# Fitting a nanobody to a SpoU-type methyltransferase

How does a binder grip a surface that mixes acidic side chains, hydrophobic patches and exposed backbone? Burying the hydrophobic parts pays, but any polar group stripped of water needs a new partner. This site poses that problem on a SpoU-type tRNA/rRNA methyltransferase domain-containing protein from candidate-phyla bacteria, and the binder is a nanobody.

The structures here are computed, and every verdict on binding is a prediction from the modelled interface, not a measurement.

Target sequence: MEIHIVLDNIRSAFNVGSIFRSADGAGSVKKIYLCGITTQIDNPKLDKTALGATEMIPSEYYDTTMEAIEELKEKGIPMYSVELTPDAQNFQDIKYPEKIALIFGHEKRGVDEEILKKVDKTVYIPMRGKKESLNVANCASIMLYEITRE

Starting nanobody: QVQLVESGGGVVQTGDSLMLSCTVSGHISSRSAVGWFRQTPRKQREFVAAIALIANAVIYGNSVKGRFTVSRDNAKNMVYLRMNSLKPEDTAVYFCAVADGLYRAREWEANVLYWGQGTQVTVSS

Predicted structure:
Amino acid sequence: MEIHIVLDNIRSAFNVGSIFRSADGAGSVKKIYLCGITTQIDNPKLDKTALGATEMIPSEYYDTTMEAIEELKEKGIPMYSVELTPDAQNFQDIKYPEKIALIFGHEKRGVDEEILKKVDKTVYIPMRGKKESLNVANCASIMLYEITRE
Amino acid sequence: QVQLVESGGGVVQTGDSLMLSCTVSGHISSRSAVGWFRQTPRKQREFVAAIALIANAVIYGNSVKGRFTVSRDNAKNMVYLRMNSLKPEDTAVYFCAVADGLYRAREWEANVLYWGQGTQVTVSS
């Protein structure tokens, strides 16, 4: 299993740090792509949730998410966005490929529409309660453990 | 006092590889990052690449992405820039620099605390 995580303009240092910690915990994460306005890795608030995971998981800054997408496409790595869209599939109804990039978007706006046009598939996590969405770090943890389940 | 000493510059041919080294002496914060810049006589200084000293995190300038690799050896207090597939356009004086964090490419120069003396790289056509 080879997992790439693309962070499309995630501003919260706590969310980014939590995603690093989940990536280390779930295993099989090869690289985290810190795109656009995504918080800087040296932010002290990030340390509070990452707990050293930034030393374990390789990461790289990209000026734009599209640059990261183009790199992944050149490597032939399938790209799945995690977003509620009309064509999104339930995340539990998918057989995931051996190599995959997961794309997580801005806390309020989600994944940018230009990026959604370029991905191979969009998946969603069903909301069964009163809230319309989950925190993006929680989404990442759920997706990572679903994909690595077997 | 913090001192930065670059080495490994020289004259090479188009398509060659070259590795620059930066030795960092003196006390800097563990949150610091080391960056590489380059300058030609006609242009302003251009950000090349940077690496955090503790986190496993890097950033590259657009003109070198895919060709250059930055790495570190903290036990030796050294940061390296491996330059592959060199072009005449890569001819410049290369400087290492220290900042108090890993900044985005366009923010780096304004946040530099210490500069090295520079090492010349010349790529013949």

Residues are numbered sequentially along each chain, without an antibody numbering scheme. Each variant is compared with the working design, the best one so far.

## Variant 1: Val58 in CDR2

Mutating valine 58 to asparagine is disfavored by the calculation. Val58 pairs its backbone with Ser59 and Tyr61 on a target strand and rests against the neighboring Glu60. With asparagine, the nanobody has no reliably predicted placement. Valine's preference for extended backbone may be what supports the pairing, and it stays.

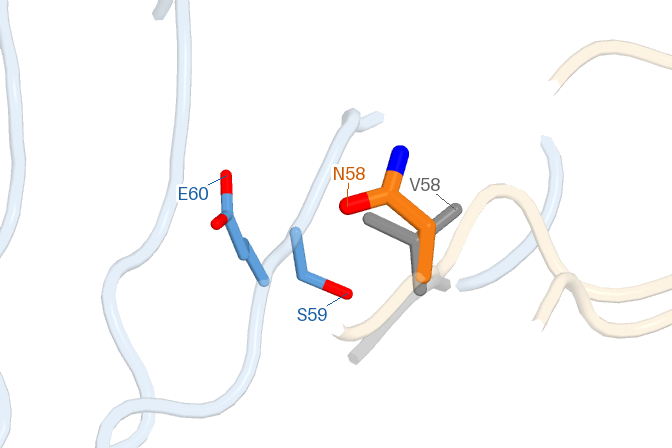
Valine 58 to asparagine beside target Ser59 and Glu60, with the old side chain gray, the new one orange and target residues blue. In every panel, a dashed line is a polar contact in that particular model; the text goes by what most predictions agree on, which may be fewer bonds.

## Variant 2: Ala55 in CDR2

With alanine 55 changed to glycine, the modelled interface deteriorates sharply. Alanine nestles against the target's Ile41 and Thr54, whereas the glycine variant finds no convincing binding position. Removing the methyl group probably leaves a gap and loosens the loop.

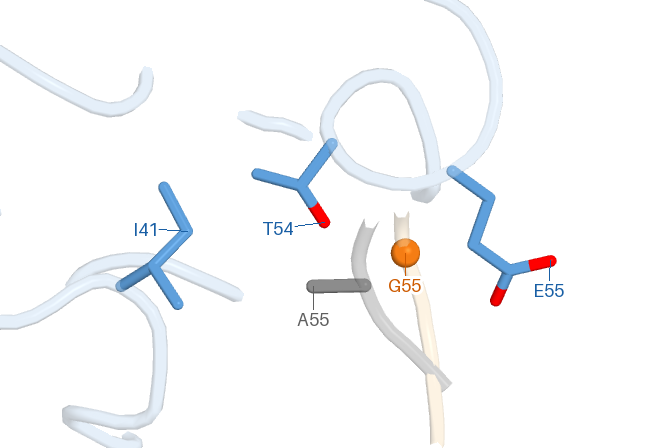
Alanine 55 to glycine, overlaid on the earlier design's pose, with target Ile41, Thr54 and Glu55.

## Variant 3: Ile54 in CDR2

Changing isoleucine 54 to lysine is favored by the calculation. Both side chains lie against the target's Glu55, but lysine brings a positive charge to this acidic neighbor, a plausible reason for the gain. The nanobody's Leu102 also picks up contact with target Ile41. Lys54 joins the working design.

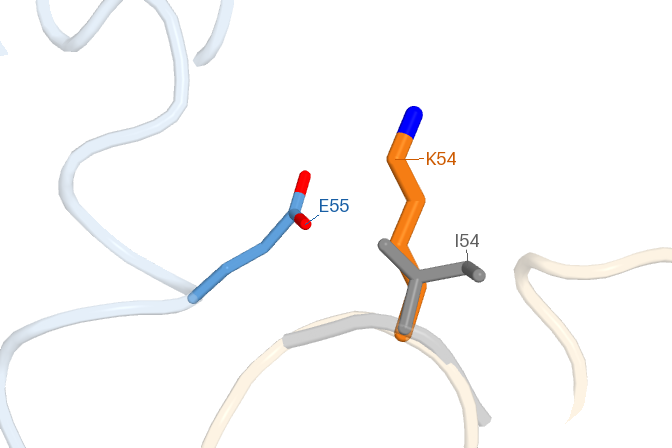
Isoleucine 54 to lysine next to target Glu55.

## Variant 4: Gly101 in CDR3

Mutating glycine 101 to threonine leaves the modelled interface about as good as before. Either residue only grazes the target's Asp42. The nanobody's Leu102 loses its contact with target Ile41, at no evident cost. The working design keeps glycine.

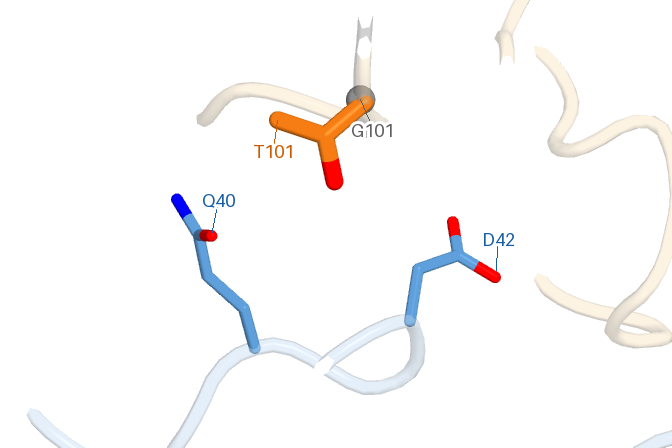
Glycine 101 to threonine near target Gln40 and Asp42.

## Variant 5: Asn56 in CDR2

When asparagine 56 becomes leucine, the modelled interface improves greatly. Leucine preserves the backbone-to-backbone hydrogen bonds with target Thr54 and Ser59, though an additional bond to Ser59 goes. It still touches the target's Glu55 and Pro58, and now reaches Met56 and Ile57 too. This wider nonpolar contact likely drives the gain.

Over in CDR3, the backbone of Leu102 also gains a hydrogen bond to target Tyr61. Leu56 is carried forward alongside Lys54.

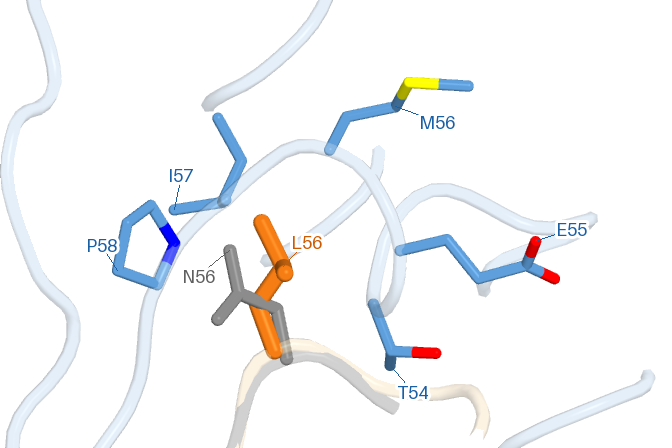
Asparagine 56 to leucine against target Thr54, Glu55, Met56, Ile57 and Pro58.

## Variant 6: Ala55 in CDR2

Alanine 55 to glycine, now between Lys54 and Leu56, is strongly disfavored by the calculation. Once more, alanine's fit against target Ile41 and Thr54 gives way to a complex that cannot be modelled with confidence. Better neighbors do not appear to compensate for the missing methyl group.

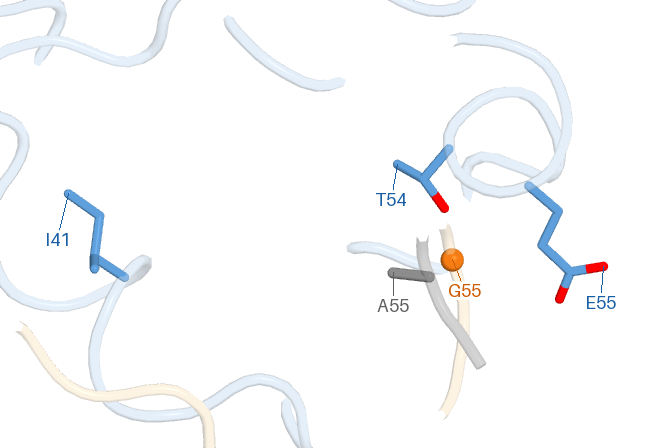
Alanine 55 to glycine with target Ile41, Thr54 and Glu55.

## Variant 7: Val112 in CDR3

The calculation is essentially indifferent to changing valine 112 to alanine. Neither residue makes lasting contact with the target, so trimming this side chain has little to disturb. Valine stays.

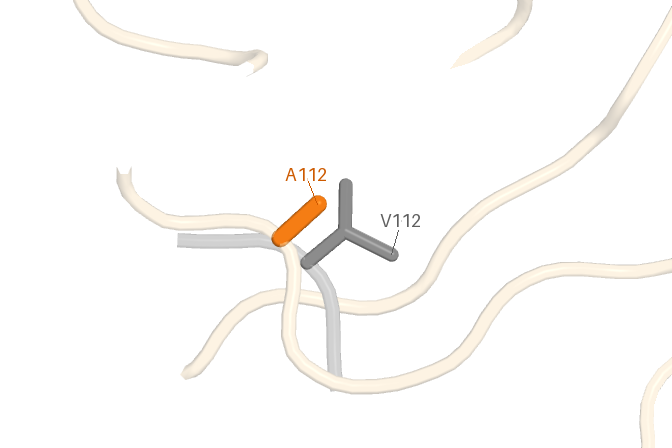
Valine 112 to alanine, with no target residue close enough to draw.

## Variant 8: Ala52 in CDR2

Mutating alanine 52 to leucine makes the modelled interface deteriorate severely. Alanine has no regular target contact, while leucine reaches the target's Ile41 and Asp42. But the nanobody's Ala55 and Leu102 both lose hold of Ile41, and Leu102 loses its hydrogen bond to target Tyr61. The added bulk seems to crowd out better interactions.

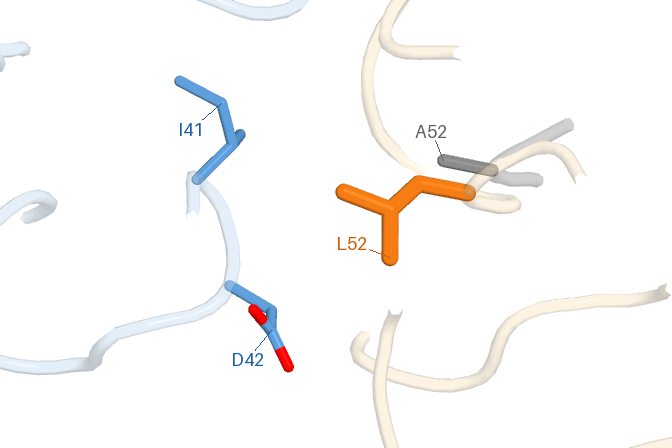
Alanine 52 to leucine beside target Ile41 and Asp42.

## Variant 9: Leu102 in CDR3

The calculation disfavors leucine 102 to proline. In the working design, Leu102 sits against target Ile41 and Tyr61, and its backbone hydrogen-bonds to the target's Gln40 and Tyr61. Proline retains the packing and adds target Asp42, but loses both bonds. Its rigid ring and missing backbone NH probably suit this polar arrangement poorly.

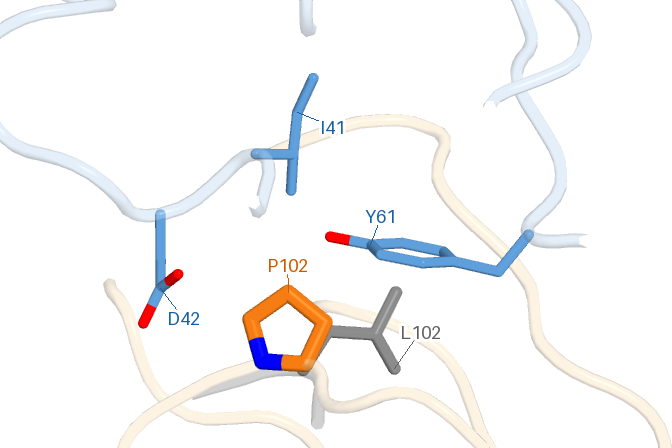
Leucine 102 to proline among target Ile41, Asp42 and Tyr61.

## Variant 10: Ser30 in CDR1

With serine 30 changed to asparagine, the modelled interface holds roughly steady. This swaps one small polar residue for another, and neither consistently meets the target. The mutation is not carried forward.

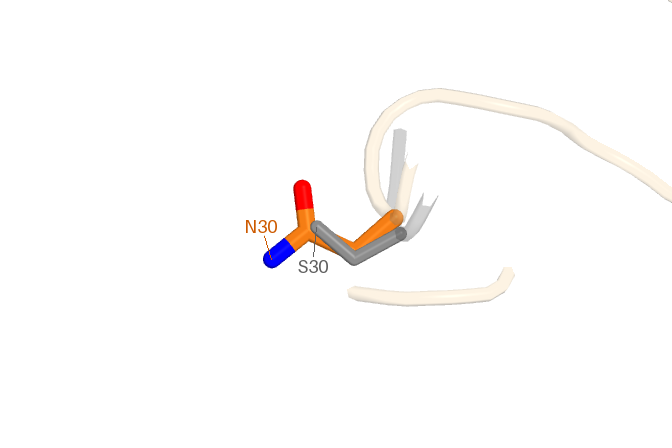
Serine 30 to asparagine, with no target residue near enough to show.

## Variant 11: Leu56 in CDR2

Changing leucine 56 to valine is disfavored by the calculation. The backbone bonds to target Thr54 and Ser59 survive, as do contacts with its Glu55 and Pro58. Like the original asparagine, however, valine misses the target's Met56 and Ile57. The position apparently needs leucine's reach as well as its nonpolar character.

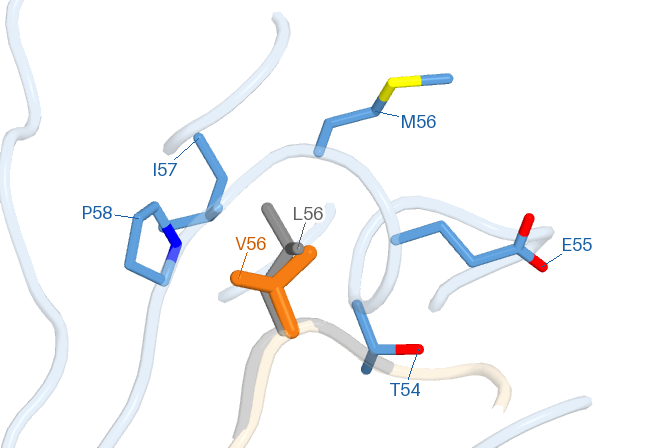
Leucine 56 to valine against target Thr54, Glu55, Met56, Ile57 and Pro58.

## Variant 12: Gly101 in CDR3

On mutating glycine 101 to proline, the modelled interface deteriorates greatly. Proline presses on target Asp42, which glycine only brushes, while the nanobody's Leu102 loses its contact with target Ile41 and its bond to target Tyr61. Since threonine is tolerated here, the likely problem is proline's constraint on the backbone rather than simply having a side chain.

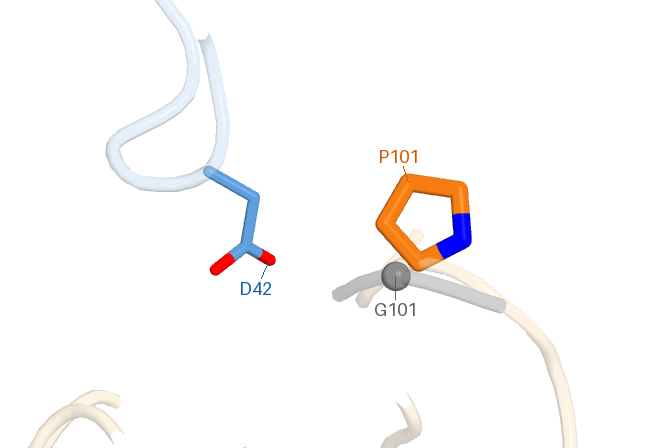
Glycine 101 to proline next to target Asp42.

## Variant 13: Leu102 in CDR3

Leucine 102 to phenylalanine is disfavored by the calculation. The aromatic ring still meets target Ile41 and Tyr61, but the backbone trades its bonds to the target's Gln40 and Tyr61 for one to Asp42. Proline forfeits the same bonds, suggesting that leucine's shape lets packing and hydrogen bonding coexist.

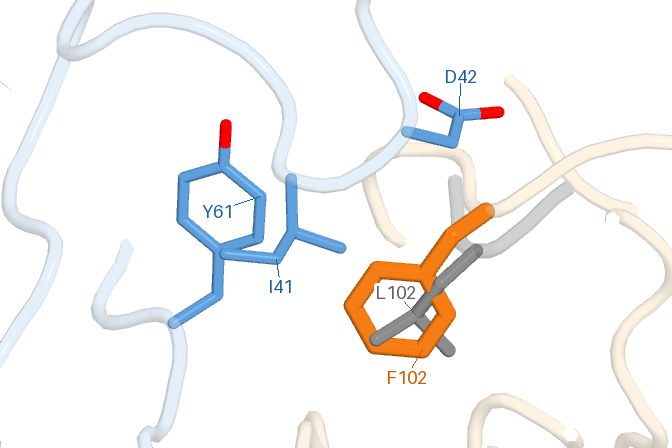
Leucine 102 to phenylalanine among target Ile41, Asp42 and Tyr61.

## Variant 14: Arg104 in CDR3

The calculation strongly disfavors arginine 104 to leucine. Arginine hydrogen-bonds to the backbone of target Gly36 and Thr38 and lies along target Tyr61. Leucine keeps no stable contact, and the nanobody's Leu102 also loses its bond to Tyr61. A shorter, nonpolar side chain cannot donate hydrogen bonds to backbone carbonyls, which probably explains much of the drop.

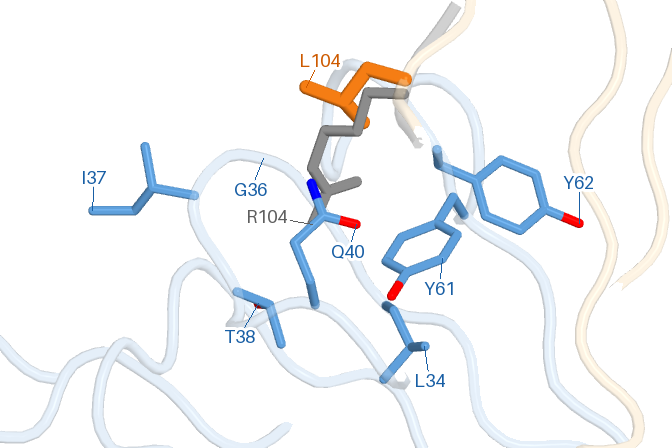
Arginine 104 to leucine with target Leu34, Gly36, Ile37, Thr38, Gln40, Tyr61 and Tyr62.

## Variant 15: Val58 in CDR2

When valine 58 becomes histidine, the modelled interface deteriorates. Histidine keeps the backbone pairing with target Ser59 and Tyr61, and adds a hydrogen bond to the target's Glu60 while still resting against it. The nanobody's Arg31 also gains contact with target Pro44. These contacts do not explain the decline, though histidine, like asparagine, may suit an extended backbone less well than valine.

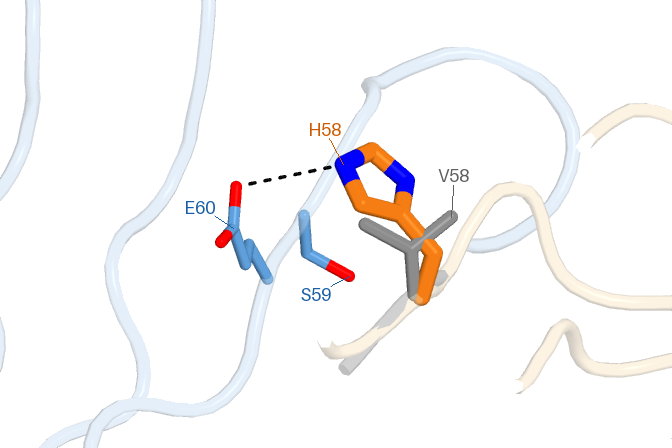
Valine 58 to histidine beside target Ser59 and Glu60.

## Variant 16: Tyr103 in CDR3

Mutating tyrosine 103 to arginine is disfavored by the calculation. Tyrosine only skims target Gln40 and Tyr61, and arginine only skims target Asp42. Elsewhere, the nanobody's Ala55 loses contact with target Ile41, and Leu102 loses its bond to target Tyr61. Tyrosine may therefore help indirectly, by holding the loops in position.

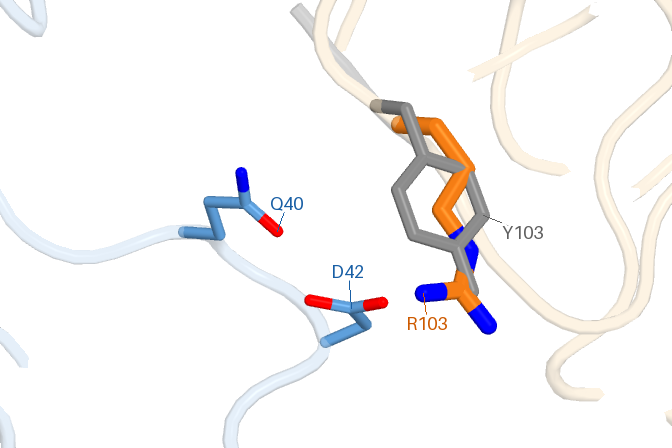
Tyrosine 103 to arginine near target Gln40 and Asp42.

## What this target wants

The best design carries two mutations, isoleucine 54 to lysine and asparagine 56 to leucine. Its interface is modelled with confidence, and the calculation strongly favors it over the start.

Final nanobody: QVQLVESGGGVVQTGDSLMLSCTVSGHISSRSAVGWFRQTPRKQREFVAAIALKALAVIYGNSVKGRFTVSRDNAKNMVYLRMNSLKPEDTAVYFCAVADGLYRAREWEANVLYWGQGTQVTVSS

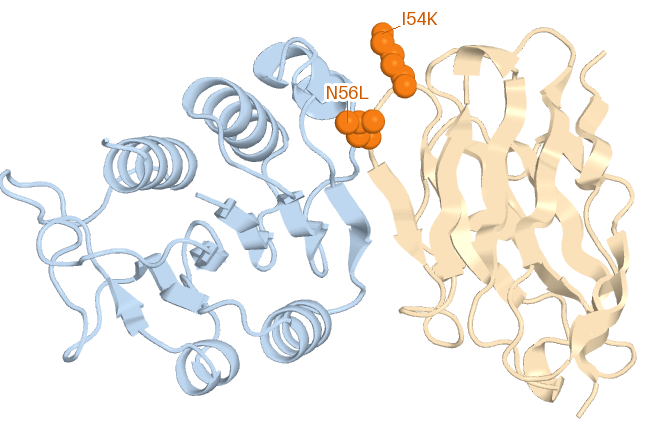
The final complex, with the target pale blue, the nanobody pale orange and the side chains that differ from the start as orange spheres.

In CDR2, the predictions favor lysine at 54, which forms a salt bridge with target Glu55 in the final model. They favor alanine at 55 against target Ile41 and Thr54, leucine at 56 to reach target Met56 and Ile57, and valine at 58 along the target strand.

In CDR3, they favor Leu102 for its combined packing and backbone bonds, and Arg104 as a long hydrogen-bond donor to the target's backbone. The nanobody's Arg31 adds a salt bridge to target Asp47, and its Ala57, Ile59 and Tyr60 add packing, though none of these is tested by mutation. Positions 30 and 112 tolerate the modest changes tried.

The predictions argue against bulk at 52, glycine at 55, a shorter side chain at 56, asparagine or histidine at 58, proline at 101 or 102, phenylalanine at 102, arginine at 103 and leucine at 104. Above all, they favor new contacts that leave the existing ones around target Ile41 and Tyr61 intact.